Engineer: The target is a four-helix bundle protein from Bacteroidota: MRKEIEKRLIQLSLNINRVCKNLDNSYLTYHITKQIIRSSTSAALNYGEAQAAESKKDFIHKTSIVLKELRETKISLILLEDTIKDSPNHDVKNCQNECDQLVAIFHKTVATARSKS

The starting design is a nanobody: EVQLVESGGGLVQAGGSLRLSCAASGFTISNNFFYWYRQAPGKEREWVAAILDGDKTYYADSVKGRFTISRDNSKNTVYLQMNSLKPEDTAVYYCNVLLFGDDGDIRSYWGQGTQVTVSS

How does it sit?

Analyst: All structures and binding outcomes here are computed, not measured. Numbering runs sequentially along each chain. The binder's Phe33, Leu98 and Phe100 gather around the target's Ile105, while its Asp53, Lys56 and Asp105 form salt bridges with the target's Lys108, Asp100 and Arg2, respectively.

Engineer: Suppose the first round puts serine in place of Asp105, the CDR3 partner of the target's Arg2. Would the binder be poorer?

Analyst: No, it is predicted to be about as good. Serine makes no lasting contact, so the salt bridge seems dispensable.

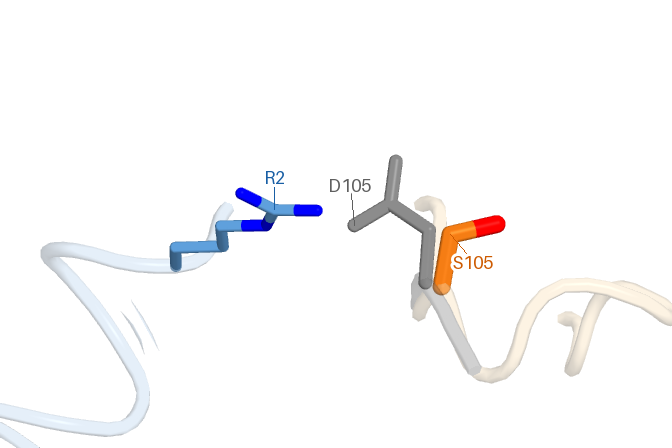
Serine replacing Asp105 near the target's Arg2, with the old side chain gray, the new one orange and target residues blue. The close-ups each come from a single predicted structure, whose polar contacts are dashed; the description keeps to bonds found in a majority of the models.

Engineer: Next come isoleucine in place of Tyr59, threonine in place of Gly104 and lysine in place of Ser108. Tyr59 grazes the target's Asn97, Gly104 its Phe59, Thr109 and Ala113, and Ser108 rests against its Met1. Would you expect destabilisation?

Analyst: Yes, the complex is likely much less stable, with no dependable binding arrangement. Threonine may crowd a spot suited to glycine, but any of the three could be responsible.

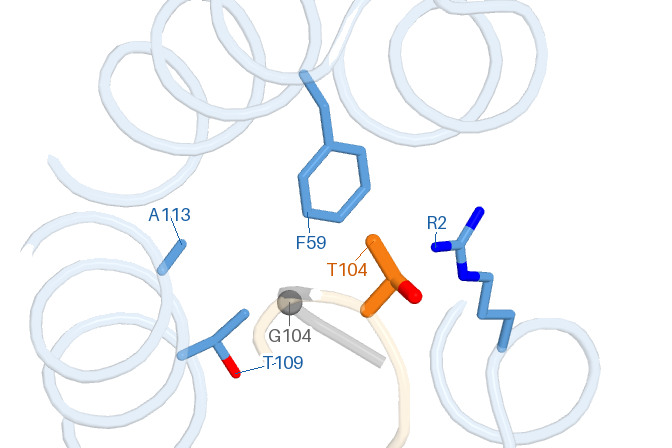
Threonine replacing Gly104, with the target's Arg2, Phe59, Thr109 and Ala113.

Engineer: CDR3's Phe100 lies against the target's Ile105 and Lys108. My colleague thinks tryptophan in place of Phe100 weakens binding. Is that true?

Analyst: No, predicted binding is stronger, making this the best design so far. Tryptophan keeps those contacts, reaches the target's Thr109 and Thr112, and hydrogen-bonds to Thr109. Its larger ring and NH group probably outweigh losing Asp53's salt bridge and a backbone hydrogen bond from the binder's Asp102.

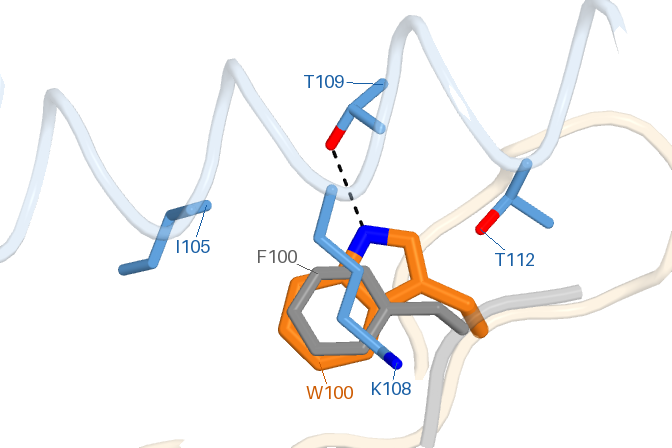
Tryptophan replacing Phe100, with the target's Ile105, Lys108, Thr109 and Thr112.

Engineer: Take valine in place of Tyr35, serine in place of Gly101 and glutamate in place of Gly104. Tyr35 now hydrogen-bonds to the target's Arg8 and Gln101, and both glycines skim its Thr112. Harmful or helpful?

Analyst: Very harmful in the prediction, which finds no convincing fit. Valine cannot supply tyrosine's hydrogen bonds, and CDR3 may need its flexible glycines, though these effects cannot be separated.

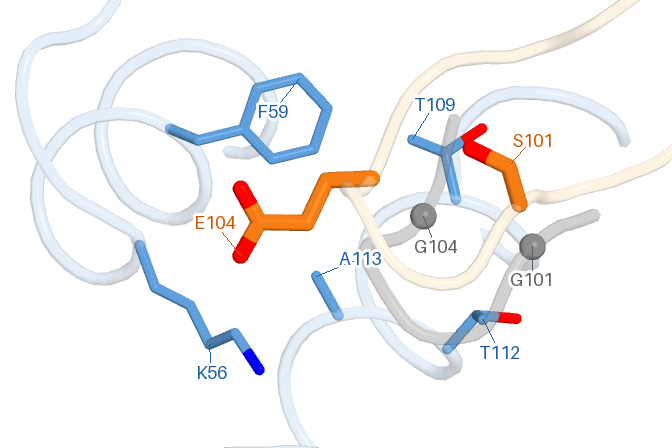
Glutamate replacing Gly104 and serine replacing Gly101, with the target's Lys56, Phe59, Thr109, Thr112 and Ala113.

Engineer: What about leucine in place of Phe33, phenylalanine in place of Leu52 and arginine in place of Leu98? Phe33 covers the target's Ala104, Ile105 and Lys108, Leu52 meets its Gln101, and Leu98 its Ile105. Is that neutral?

Analyst: No, it is predicted to be severely detrimental, leaving the binder's placement uncertain. Removing a ring and adding a charge beside the target's Ile105 may jointly spoil the hydrophobic packing.

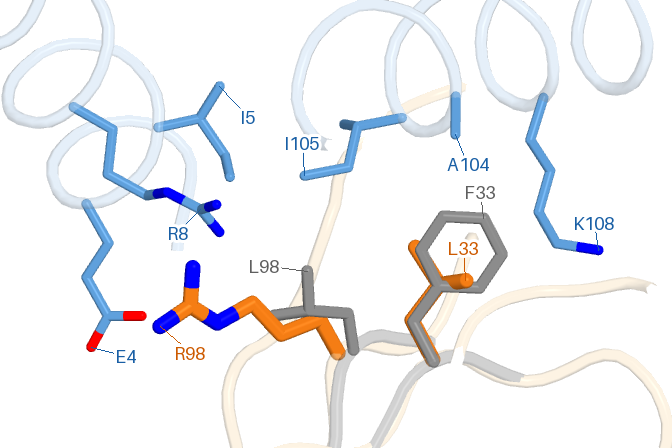
Leucine replacing Phe33 and arginine replacing Leu98, overlaid on the earlier pose, with the target's Ala104, Ile105 and Lys108.

Engineer: In CDR1, Asn31 makes a backbone hydrogen bond to the target's Lys108. With aspartate in place of Asn31, would binding suffer?

Analyst: No, it is expected to stay about the same. The bond persists, and the binder's Asp61 gains one to the target's Asn94. A negative charge near the lysine brings no evident benefit.

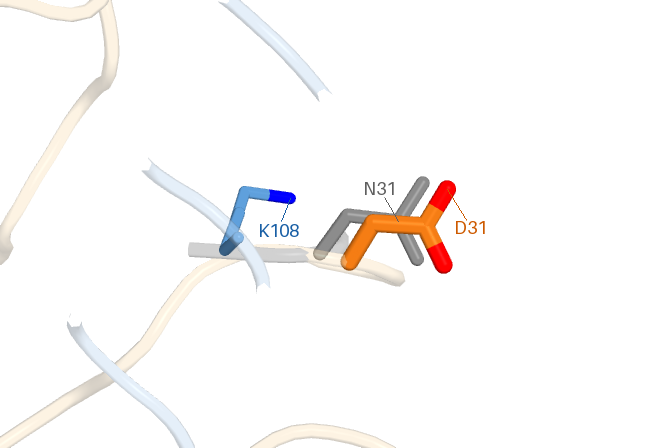
Aspartate replacing Asn31, with the target's Lys108.

Engineer: Would tyrosine in place of Phe33, over the target's Ala104, Ile105 and Lys108, destabilise the complex?

Analyst: No, stability likely stays the same. The ring keeps all those contacts, which probably matters more than its new hydrogen bond to the backbone of the target's Ala104.

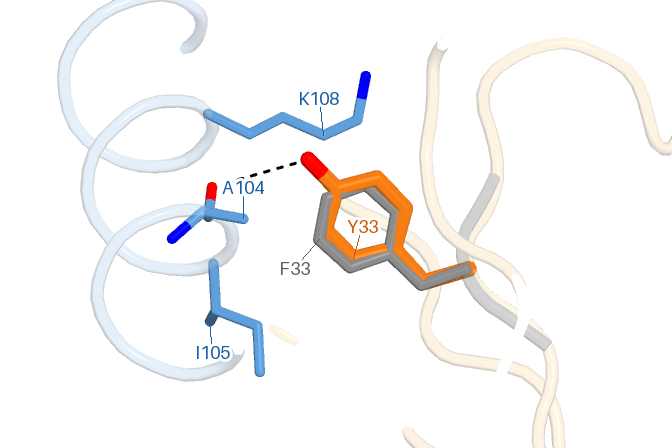
Tyrosine replacing Phe33, with the target's Ala104, Ile105 and Lys108.

Engineer: My colleague expects weaker binding with lysine in place of Asn31, whose backbone bonds to the target's Lys108. Your opinion?

Analyst: Predicted binding is comparable. The bond remains, while the binder's Arg107 and Trp110 gain contacts with the target's Met1 and Glu4. Either charge is tolerated here, presumably because the contact uses the backbone.

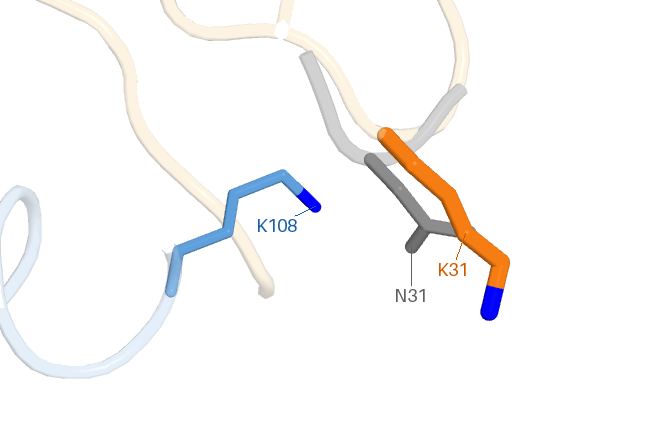
Lysine replacing Asn31, with the target's Lys108.

Engineer: Trp100 spans the target's Ile105, Lys108, Thr109 and Thr112. Does leucine in place of Trp100 harm or help?

Analyst: It does great harm to predicted binding, and no reliable pose emerges. Phenylalanine and tryptophan both fit, so this surface seems to need a broad ring, beyond mere hydrophobicity.

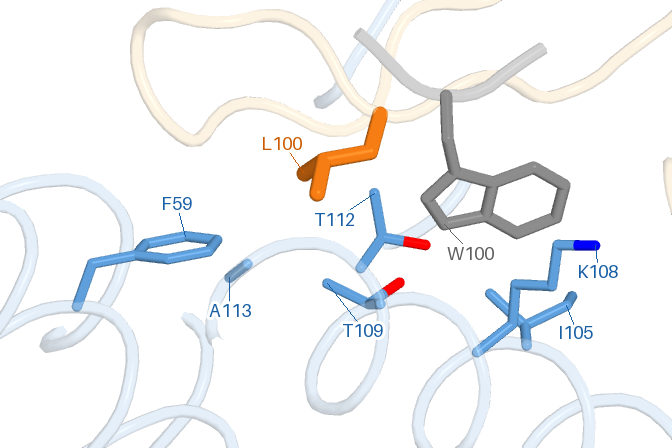
Leucine replacing Trp100, with the target's Phe59, Ile105, Lys108, Thr109, Thr112 and Ala113.

Engineer: Now arginine in place of both Lys56 and Tyr58, with tyrosine in place of Arg107. The first two, in CDR2, bond to the target's Asp100, and Arg107 brushes its Met1. Is this round neutral?

Analyst: No, it is predicted to be beneficial, and becomes the best design so far. Arg58 takes over the salt bridge to the target's Asp100, while Arg56 has no stable partner. Tyr107 settles against the target's Met1, and framework Trp47 against its Asn97 and Gln101. The binder's Asn31 and Tyr35 lose their hydrogen bonds. Better packing may explain the gain, but no single substitution can be credited.

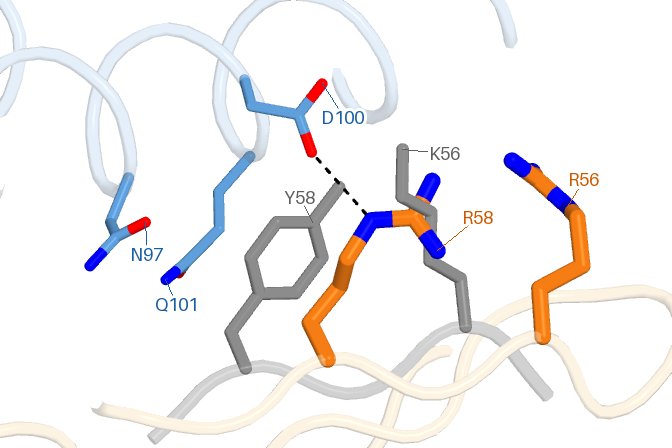
Arginines replacing Tyr58 and Lys56, with the target's Asn97, Asp100 and Gln101.

Engineer: Suppose we have isoleucine in place of Phe33, glutamate in place of Asp102 and phenylalanine in place of Tyr109. Phe33 covers the target's Ala104, Ile105 and Lys108, Asp102 meets its Lys116, and Tyr109 its Met1. A poorer binder?

Analyst: Yes, far poorer by prediction. Glu102 keeps its contact, but Ile33 misses the target's Lys108, and both Phe109 and Tyr107 let go of its Met1. New CDR1 hydrogen bonds apparently cannot offset the combined loss of packing.

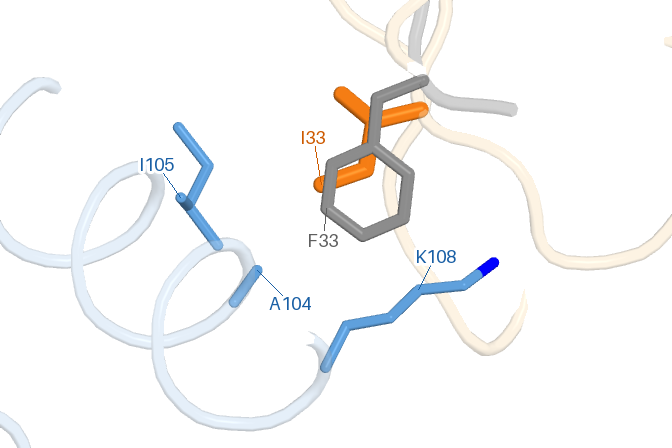
Isoleucine replacing Phe33, with the target's Ala104, Ile105 and Lys108.

Engineer: Would glutamine in place of Arg58, which pairs with the target's Asp100, destabilise things?

Analyst: No, stability is likely unchanged. Glutamine hydrogen-bonds to the target's Asp100 and Gln101, and the binder's Arg56 picks up the salt bridge, which probably compensates.

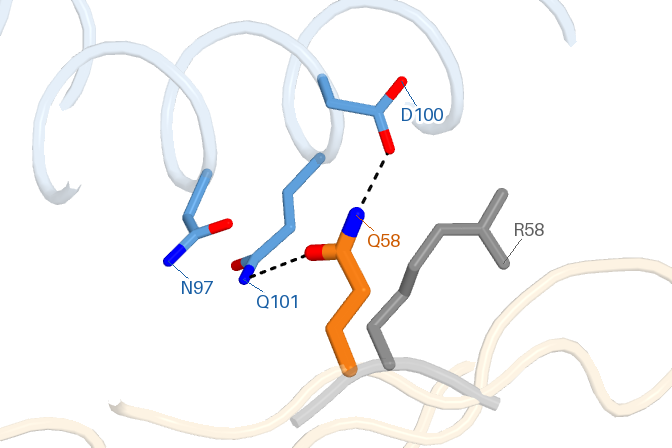
Glutamine replacing Arg58, with the target's Asn97, Asp100 and Gln101.

Engineer: Consider glutamate in place of Leu98, methionine in place of Asp102 and leucine in place of Asp103. Leu98 touches the target's Ile105, Asp102 its Lys116, and Asp103 just reaches its Lys56, Phe59 and Ala113. Is my colleague right to expect weaker binding?

Analyst: Yes, predicted binding is much weaker, with no trustworthy docking. A charge now sits at a hydrophobic contact, and two acids near target lysines are gone. Either could contribute.

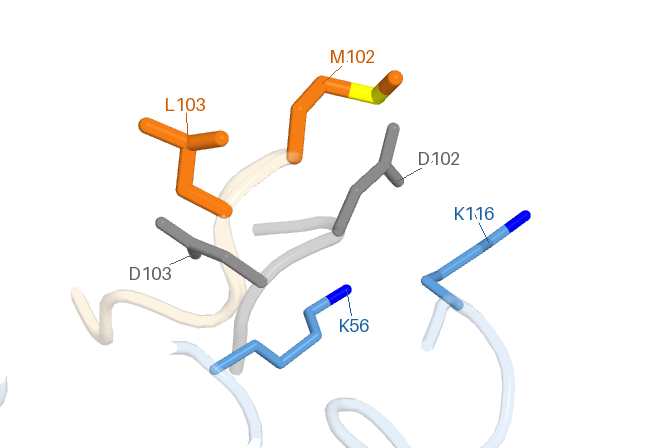
Methionine replacing Asp102 and leucine replacing Asp103, overlaid on the earlier pose, with the target's Lys56 and Lys116.

Engineer: Is asparagine in place of Asp105, the partner of the target's Arg2, harmful or helpful?

Analyst: Neither, according to the prediction. Asparagine still leans on that arginine without the salt bridge. As with serine, the charge appears unnecessary.

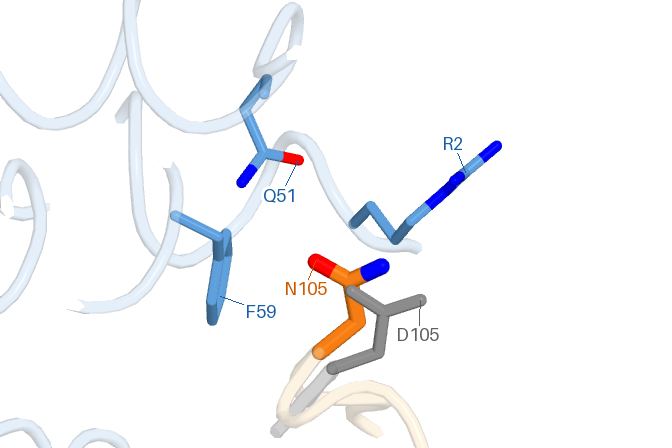
Asparagine replacing Asp105, with the target's Arg2, Gln51 and Phe59.

Engineer: Is glutamate in place of Trp100 neutral, where the ring covers the target's Ile105, Lys108, Thr109 and Thr112?

Analyst: No, it is predicted to be highly detrimental, with no well-defined complex. Any attraction to the target's Lys108 seemingly cannot replace the ring's packing.

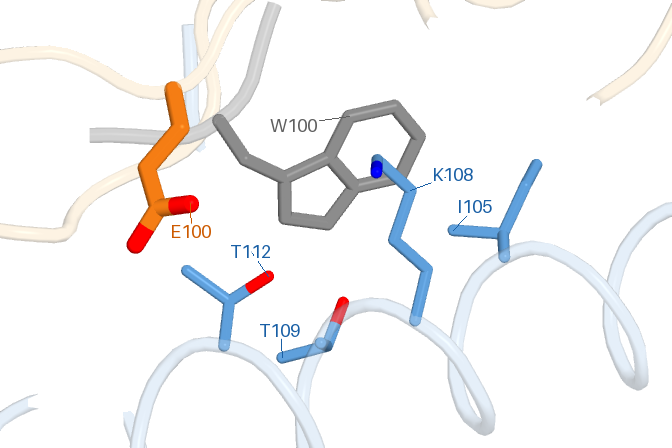
Glutamate replacing Trp100, overlaid on the earlier pose, with the target's Ile105, Lys108, Thr109 and Thr112.

Engineer: Suppose glycine stands in place of Tyr107, which rests against the target's Met1. Would the binder be poorer?

Analyst: No, it is expected to do about as well. Glycine hardly reaches that methionine, so this ring probably contributes little to the earlier three-substitution gain.

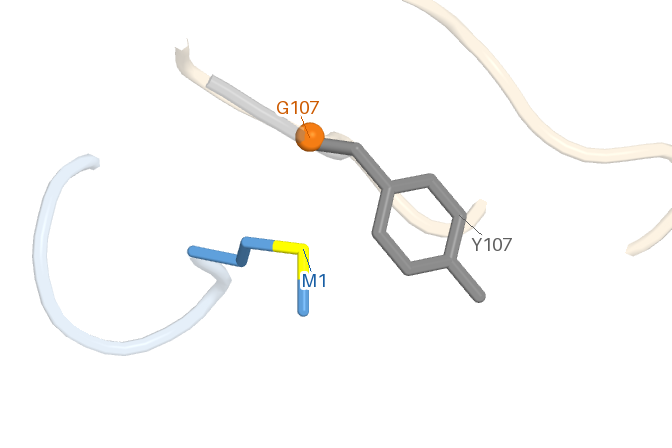
Glycine replacing Tyr107, with the target's Met1.

Engineer: Would arginine in place of Trp100, against the target's Ile105, Lys108, Thr109 and Thr112, destabilise the complex?

Analyst: Yes, likely severely, and the binder finds no clear seat. Arginine is long but lacks the aromatic face, and may also repel the target's Lys108.

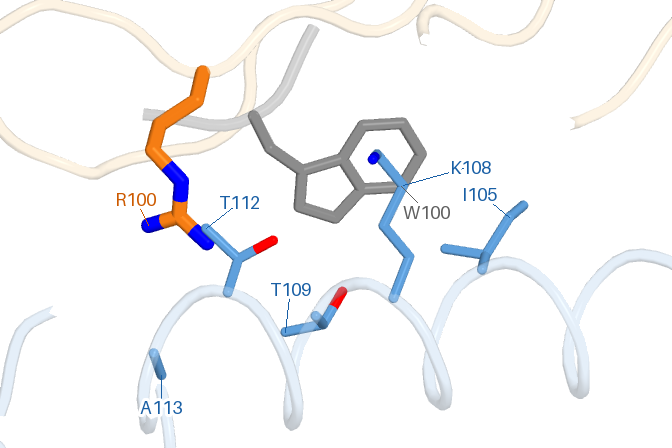
Arginine replacing Trp100, overlaid on the earlier pose, with the target's Ile105, Lys108, Thr109, Thr112 and Ala113.

Engineer: Which design is best overall?

Analyst: The one carrying Arg56, Arg58, Trp100 and Tyr107. It is predicted to bind far better than the start, with a confidently modelled interface: EVQLVESGGGLVQAGGSLRLSCAASGFTISNNFFYWYRQAPGKEREWVAAILDGDRTRYADSVKGRFTISRDNSKNTVYLQMNSLKPEDTAVYYCNVLLWGDDGDIYSYWGQGTQVTVSS

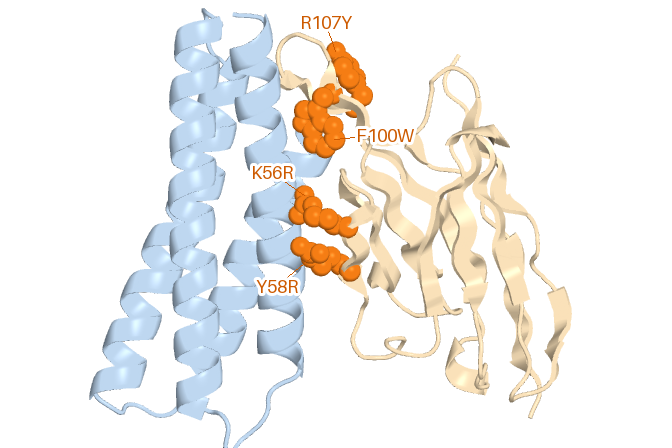
The final complex, with the target pale blue, the binder pale orange and side chains differing from the start as orange spheres.

Engineer: So what does this target want?

Analyst: The predictions favor aromatic and hydrophobic cover for its helix from Ala104 to Thr112. Binder position 100 needs a large ring, preferably tryptophan, and leucine, glutamate and arginine should be avoided there. Position 33 takes phenylalanine or tyrosine, and leucine is the safer choice at 98, although unfavorable changes at both come only in combinations. The same caveat applies to keeping Tyr35, Tyr109 and the CDR3 glycines and the acids at 102 and 103.

The target's Asp100 is well served by a salt bridge from binder position 56 or 58, with arginine or glutamine at 58. Binder positions 31, 105 and 107 tolerate the substitutions tried, and an extra hydrogen bond alone need not improve predicted binding.